# Tuning a helical minibinder against an HxlR-type protein

The target is an HTH hxlR-type domain-containing protein from Microbacterium sp. Leaf320, and the sequence used may be just one domain of it.

Target sequence: MVRDMLALTSDRWSLVVIHALAQGPVRFSHLMSDVTGVSHRMLTQTLRRLQRDGLVARTSYPESPPRVEDELTGLGASFSQPLDAMVRWTVTHQDAIEASRDRFDS

Starting binder, 72 residues in three helices: PEPSEEERKEIVRLFYRFVPALFDALVEIGQPPEAVEALREMWEEVAEQEPTPESKFSRFMERIEEDLEAQQ

Folding the sequences together gives this model.
């Protein structure tokens, strides 16, 4: 059931990883850098879960050594959109508060 | 491939259930706590006013976009 499977992706790392993949395919090592505080084991488990739920696709390019990247599927990208809007809102809202304080203190 | 019509409807219903996780993700990626709490207050106001999970979430997203447009 999609409902039950997606409930498993509500942990703290699933949505953060989806957000980190929003700009396109990313190598595992870059995800480790982008997702502050995640361990190698947790990122591996999170990506596997996201793949199982159909939110992430893994691609292996035939290079030497092979290059492996993860990227959002169309379904996965749907999950990144609300979070991106919320991020834009919180940044803009904080900027407005700071601007108001700056005007008052001038 | 794009999600089917039925998958899209399920996604909207799940977004309502995922709202707490979306707020947790904002905190985890380092958004300012004051702004996160202001957004949470907006969500609670919208959720109280709208009758269905789909309308709660849809109206929330509309309010976000309206506010972003007003800041320009």
């Amino acid at each position: 059931m999609v409902r039950d499977m997606l409930a498993l992706t509500s942990d703290r790392w699933s949505l953060v990883v989806i957000h980190a993949l929003a700009q396109g395919p990313v190598r595992f090592s870059h995800l480790m850098s982008d997702v502050t505080g995640v361990s190698h084991r947790m990122l591996t488990q999170t990506l596997r879960r996201l793949q199982r739920d159909g939110l992430v696709a893994r691609t292996s390019y035939p290079e030497s050594p092979p290059r492996v990247e993860d990227e959002l599927t169309g379904l996965g990208a749907s999950f990144s959109q609300p979070l991106d809007a919320m991020v834009r809102w919180t940044v803009t809202h904080q900027d407005a508060i700071e601007a108001s304080r700056d005007r008052f203190d001038s | 491939p794009e999600p089917s019509e039925e998958e899209r409807k399920e996604i909207v219903r799940l977004f309502y259930r995922f709202v707490p996780a979306l707020f947790d993700a904002l905190v985890e990626i380092g958004q300012p706590p004051e702004a996160v709490e202001a957004l949470r207050e907006m969500w609670e106001e919208v959720a109280e006013q709208e009758p269905t999970p789909e309308s709660k979430f849809s109206r929330f997203m509309e309010r976000i976009e309206e506010d972003l447009e007003a800041q320009q």

The site is mostly helical. Target L15, F79, P82, L83, M86 and W89 form a hydrophobic surface, with the charged R12, R88 and R101 around its margins. Binder helix 1 lies over target F79 and L83, helix 2 reaches W89 and T90, and helix 3 runs from P82 to T92.

Every structure and effect described here is computed, and none has been confirmed by experiment. Each step mutates the current lead, meaning the best binder so far, and is judged against it.

## Step 1: D67E

Binder D67, in helix 3, hydrogen-bonds to target W89. With D67E, the predicted interface is about as good as that of the starting design, which remains the current lead. Glutamate keeps both the charge and the hydrogen bond, so the extra methylene apparently matters little.

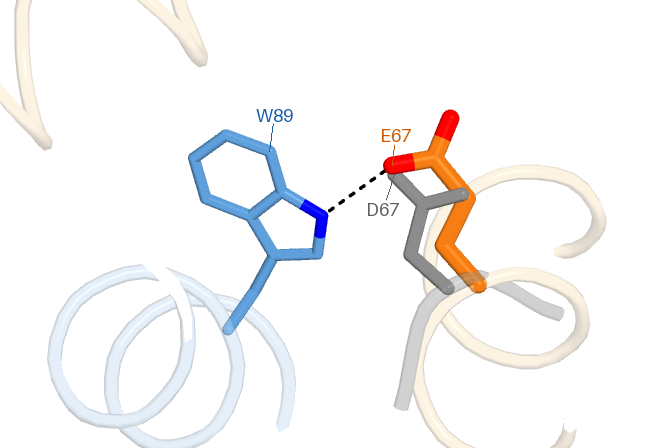
D67E beside target W89, with the old side chain gray, the new one orange and target residues blue. Dashes in these pictures mark polar contacts in a single prediction; only those that persist from model to model count as bonds in the text.

## Step 2: F15V

Binder F15, in helix 1, rests against target F79 and P82. Relative to the current lead, F15V makes the predicted interaction stronger, and it is carried forward. Valine trades target P82 for S78 while keeping F79, and binder F18 picks up target M5. In this background, the smaller side chain may let helix 1 settle more comfortably.

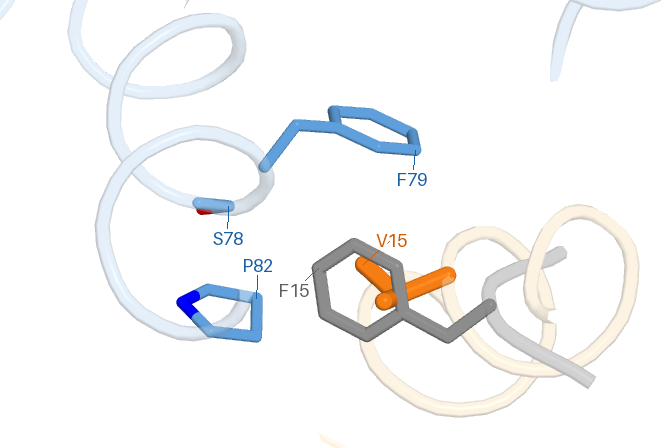
F15V with target S78, F79 and P82.

## Step 3: D67L+L68N

In helix 3, binder D67 hydrogen-bonds to target W89 and L68 leans on target R88. With D67L+L68N, the binder is expected to hold the target far more loosely, and the pair is dropped. No reliable binding pose emerges, so I cannot trace new contacts or divide the blame.

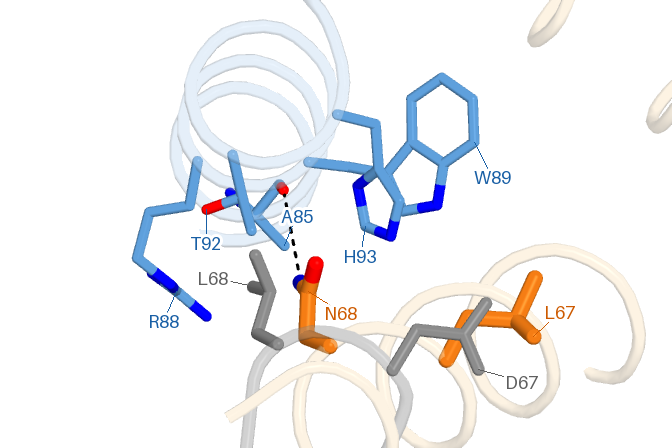
D67L+L68N with target A85, R88, W89, T92 and H93.

## Step 4: I64V

Binder I64, in helix 3, sits against target A85 and W89. I64V weakens predicted binding and is not kept. Valine reaches the same two residues, but binder L39 loses target T90. Removing a methyl group may disturb the packing around target W89, at least with the present neighbours.

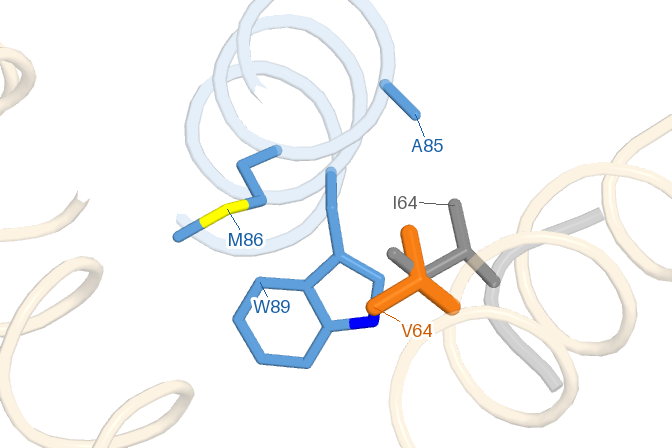
I64V with target A85, M86 and W89.

## Step 5: L22E

Binder L22, in helix 1, nestles among target L15, L83 and M86. The modelled interface for L22E is far worse than that of the current lead, which stands. Glutamate loses target L83, and the salt bridge from binder E65 to target R88 also goes, as does binder A38's contact with target H93. The likely cost is stripping water from a carboxylate in a greasy site that offers no countercharge.

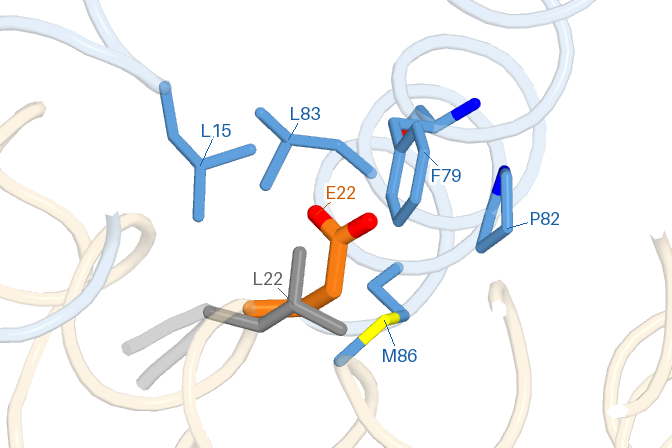
L22E with target L15, F79, P82, L83 and M86.

## Step 6: I11V+I64V

Binder I11, in helix 1, only grazes target L75 and S78, while I64 contacts target A85 and W89. I11V+I64V makes the predicted interaction much weaker and is discarded. Binder V11 now rests on target S78, V64 keeps its partners, and L39 again loses target T90. The drop exceeds that of I64V alone, suggesting that I11V adds a cost, though its contacts do not show why.

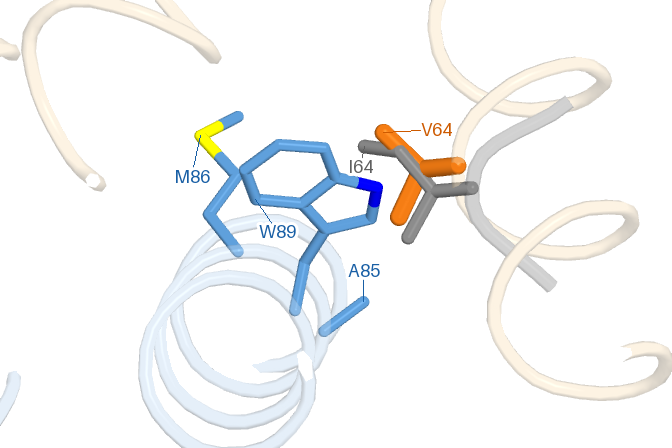
I64V with target A85, M86 and W89.

## Step 7: V15F+L68N

Binder V15 touches target S78 and F79, and L68 lies against target R88. With V15F+L68N, the binder is predicted to bind more loosely, so the current lead is unchanged. The restored phenylalanine finds no consistent partner. Asparagine contacts target W89 and hydrogen-bonds to the backbone of A85 and W89, while binder L39 loses target T90. Either mutation could be responsible, since this also undoes the change from step 2.

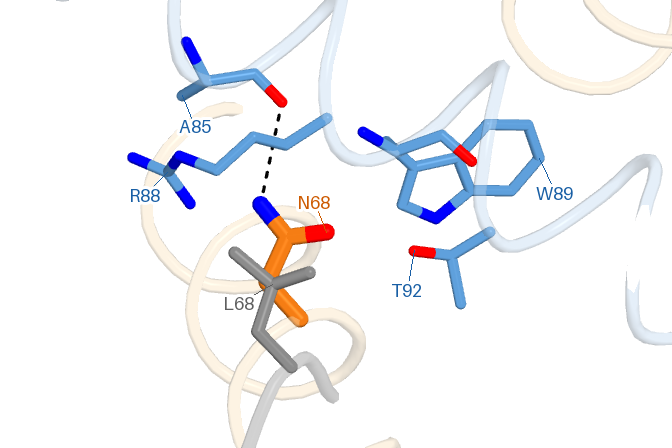
L68N with target A85, R88, W89 and T92.

## Step 8: I11M+E34Q

Binder I11 brushes target L75 and S78, while E34, in helix 2, contacts target I97 and forms a salt bridge with R101. I11M+E34Q sharply weakens predicted binding and is set aside. Methionine reaches target L75 and F79, but neutral glutamine merely rests on R101. Binder A38 and L39 also lose target H93 and T90, respectively. I suspect the missing charge loosens helix 2, although the pair cannot establish that.

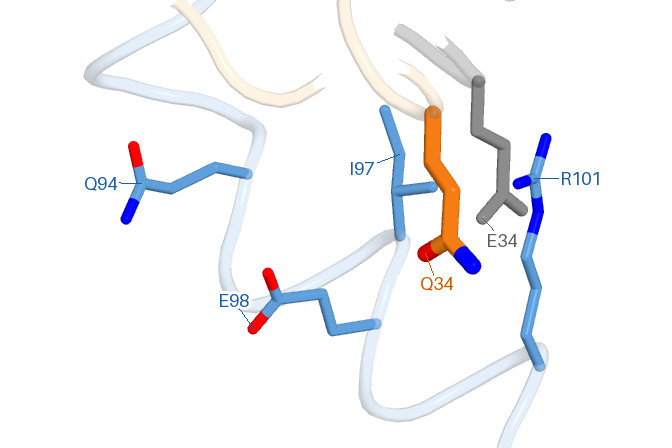
E34Q with target Q94, I97, E98 and R101.

## Step 9: M61V

Binder M61, in helix 3, covers target P82. The computed interface for M61V is far poorer than the current lead's, and methionine stays. The variant has no dependable pose. Valine is shorter, β-branched and less suited to a helix, so it may fail to reach the proline or may unsettle helix 3.

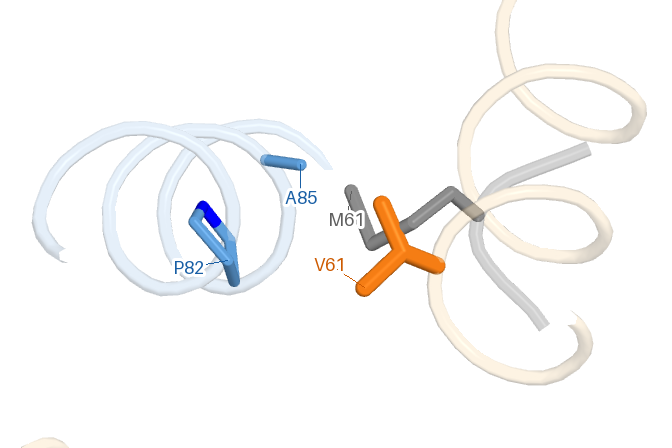
M61V with target P82 and A85.

## Step 10: E28G+D67P

Binder E28, in helix 1, forms a salt bridge with target R12 and touches V16, while D67 hydrogen-bonds to target W89. E28G+D67P makes the predicted interaction far weaker and is rejected. The binder cannot be placed with confidence. Both polar interactions lose their side chains, and glycine and proline each tend to destabilize helices, so either could do the damage.

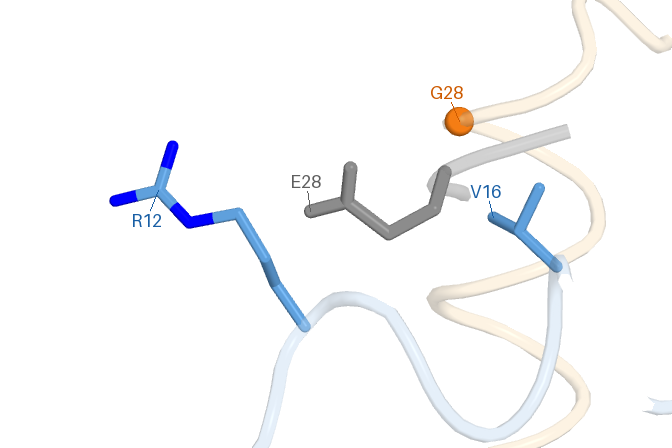
E28G with target R12 and V16.

## Step 11: A25V+E28M

In helix 1, binder A25 touches target L83, and E28 pairs with target R12 and contacts V16. With A25V+E28M, modelled binding is much looser, and neither mutation is kept. Valine adds target L15 and V16, and methionine spreads over R12, W13 and V16. The extra hydrophobic contact apparently fails to repay the lost salt bridge, or else valine crowds a spot suited to alanine.

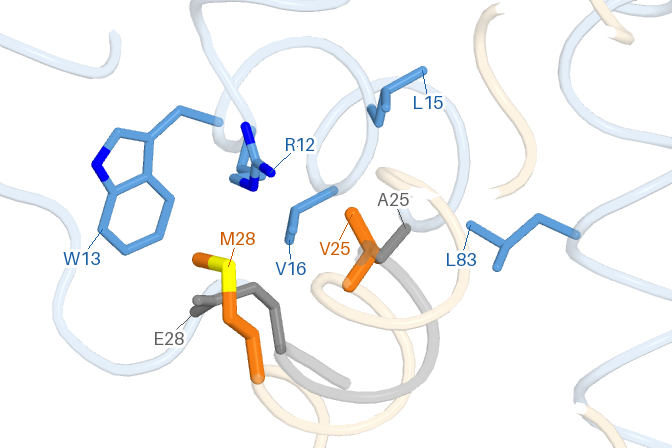
A25V+E28M with target R12, W13, L15, V16 and L83.

## Step 12: A38R+I64K

Binder A38, in helix 2, sits against target W89 and H93, and I64 against target A85 and W89. A38R+I64K greatly weakens predicted binding, leaving the current lead in place. There is no trustworthy pose to inspect. Two long, positive side chains probably fit badly around the target's tryptophan, but their effects cannot be separated.

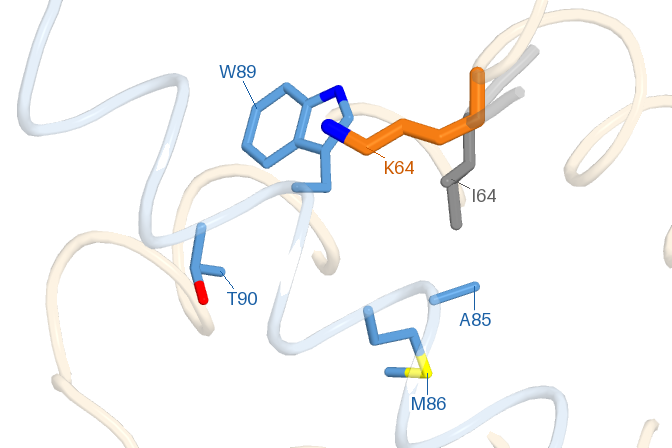
I64K, laid onto the earlier design's pose, with target A85, M86, W89 and T90.

## Step 13: E10M+I29L+L39I

In helix 1, binder E10 skims target M1 and V2, and I29 contacts target H19 and L83. In helix 2, L39 lies on target M86, W89 and T90. The predicted interface for E10M+I29L+L39I is far worse than the current lead's, and all three are dropped. Methionine finds no steady partner, binder L29 keeps the old contacts, and I39 loses target T90. Side-chain shape at 39 may matter, but nothing isolates it.

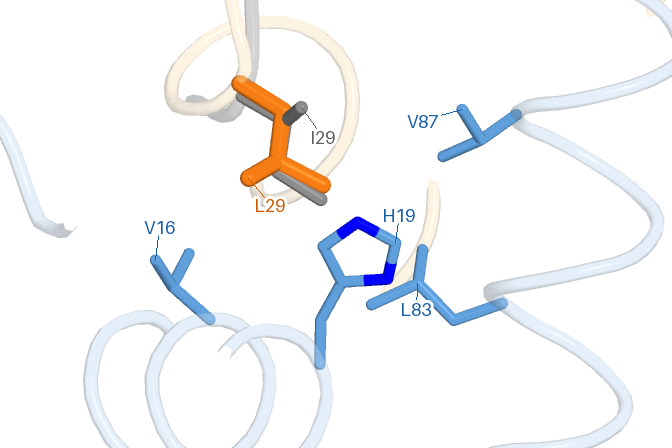
I29L with target V16, H19, L83 and V87.

## Step 14: R63K+I64V+D67L

In helix 3, binder R63 has no regular target contact, I64 touches target A85 and W89, and D67 hydrogen-bonds to W89. R63K+I64V+D67L makes the predicted interaction stronger, and all three enter the current lead. Lysine just grazes target W89, valine keeps its partners, and leucine lies across W89, T92 and H93. In helix 1, binder E7 gains a hydrogen bond to target S78, and L14 shifts from target M5 to L55.

Covering the tryptophan with leucine may be worth more than the old hydrogen bond. Since I64V alone was unfavourable, context evidently matters, but the credit belongs to the combination.

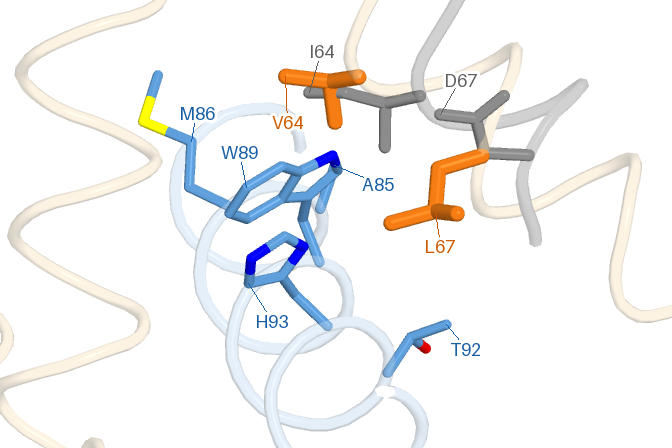
I64V and D67L with target A85, M86, W89, T92 and H93.

## Step 15: L68N

Binder L68 now contacts target A85 and R88. With L68N, the binder is expected to bind far more loosely, so leucine stays. Asparagine touches target R88 and W89 and again hydrogen-bonds to the backbone of A85 and W89, while binder R17 loses its salt bridge to target D11. Those hydrogen bonds probably cannot replace leucine's nonpolar packing, which would also fit steps 3 and 7.

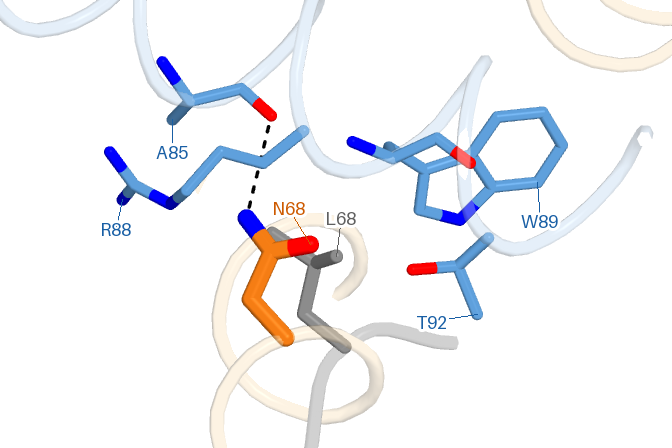
L68N with target A85, R88, W89 and T92.

## Step 16: I29V+E34Q+L39V

Binder I29 contacts target V16 and H19, E34 engages target I97 and R101, and L39 covers target M86, W89 and T90. I29V+E34Q+L39V severely weakens predicted binding and is discarded. No convincing pose is found. Shrinking two hydrophobic side chains while removing a charge offers several possible causes.

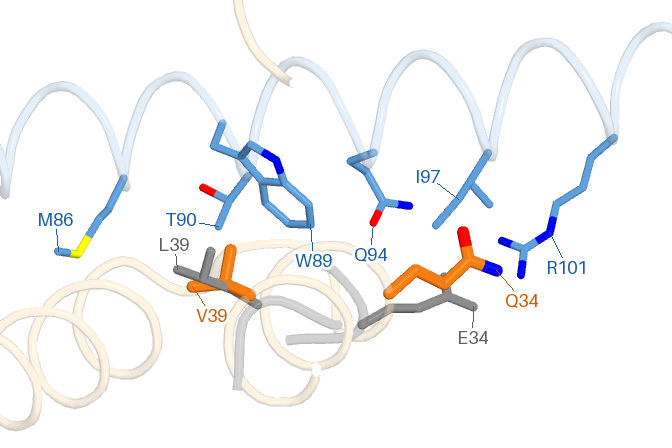
L39V and E34Q, laid onto the earlier design's pose, with target M86, W89, T90, Q94, I97 and R101.

## Step 17: E34Q

Binder E34 rests on target I97 and forms a salt bridge with R101. The modelled interface for E34Q is far worse than the current lead's, and glutamate is retained. Glutamine only brushes target Q94 and R101, and binder E7 loses its hydrogen bond to target S78. The two side chains are nearly the same size, so charge is the likely difference. This mutation could also account for much of the loss in steps 8 and 16.

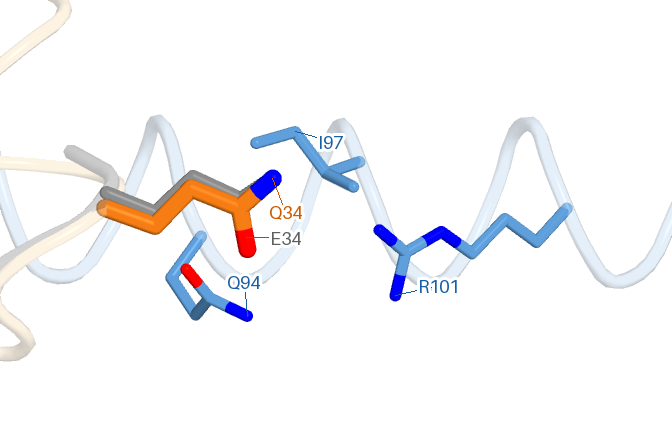
E34Q with target Q94, I97 and R101.

## Step 18: P1S+V15F

Binder P1, at the N-terminus, has no lasting target contact, and V15 touches target F79. P1S+V15F makes the predicted interaction stronger and becomes the current lead. Serine also stays clear of the target, while phenylalanine now reaches target M86, a different partner from those it had at the start. Binder F18 gains target L55, and E28 gains target V16 while losing some packing against R12. The ring may suit the interface as it stands after step 14, though a contribution from P1S cannot be excluded.

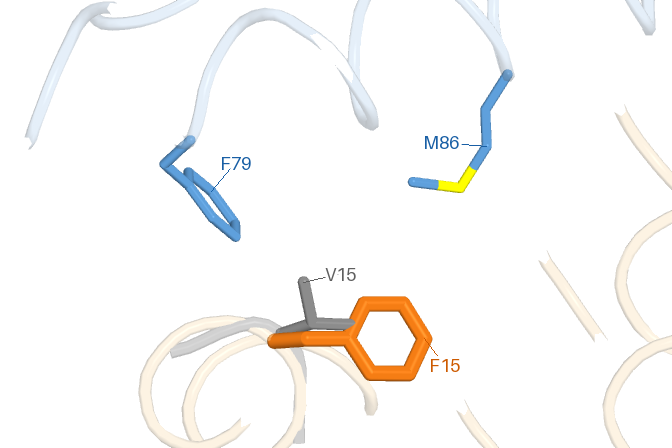
V15F with target F79 and M86.

## Step 19: A38T

Binder A38 sits against target W89 and H93. With A38T, predicted binding is much looser, and alanine stays. Threonine keeps target W89 but loses H93, while binder A35 loses target Q94 and F18 loses target L55. A larger, branched side chain probably pushes helix 2 off a close fit, consistent with the result for the pair containing A38R.

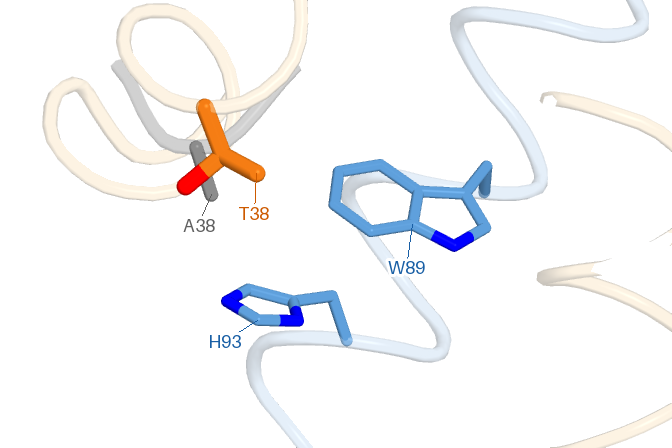
A38T with target W89 and H93.

## What this target wants

The best design is the one from step 18. It differs from the start by P1S+R63K+I64V+D67L, position 15 having returned to phenylalanine. Its interface is confidently modelled, and it is predicted to bind far better than the starting design.

Final binder: SEPSEEERKEIVRLFYRFVPALFDALVEIGQPPEAVEALREMWEEVAEQEPTPESKFSRFMEKVEELLEAQQ

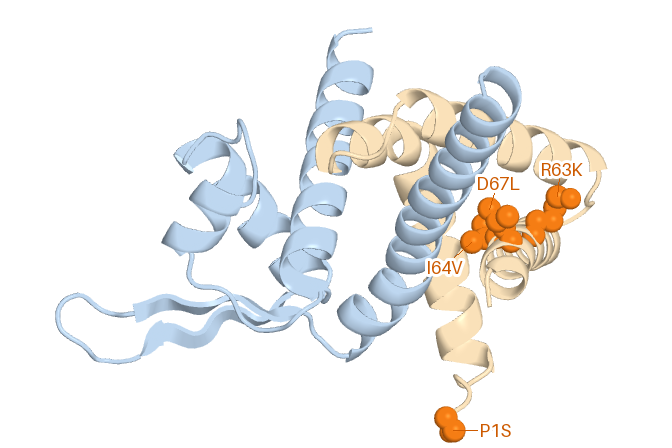
The final complex, with the target pale blue, the binder pale orange and side chains that differ from the start as orange spheres.

The predictions favor a hydrophobic centre. Binder L22 belongs against target L15 and M86, M61 against target P82, and L68 against target A85 and R88. Binder L14 and F18 cover target L55 and F79, although neither was varied. Around target W89, the preferred arrangement is a small alanine at binder 38, with leucines at 39 and 67, those two supported only by combined mutations. Binder positions 15 and 64 are nonpolar in every lead, but the best size appears to depend on the other mutations present.

At the margins, the predictions favor acidic side chains facing the target's arginines. The case is clearest for binder E34 with target R101, and more tentative for E28 with target R12.

They argue against charge at binder 22, a neutral amide at 34, valine at 61, asparagine at 68, added bulk at 38 and, less directly, helix-breaking residues at the interface. Extra contacts or hydrogen bonds are a poor guide when they come at the cost of a salt bridge or a well-fitted nonpolar side chain.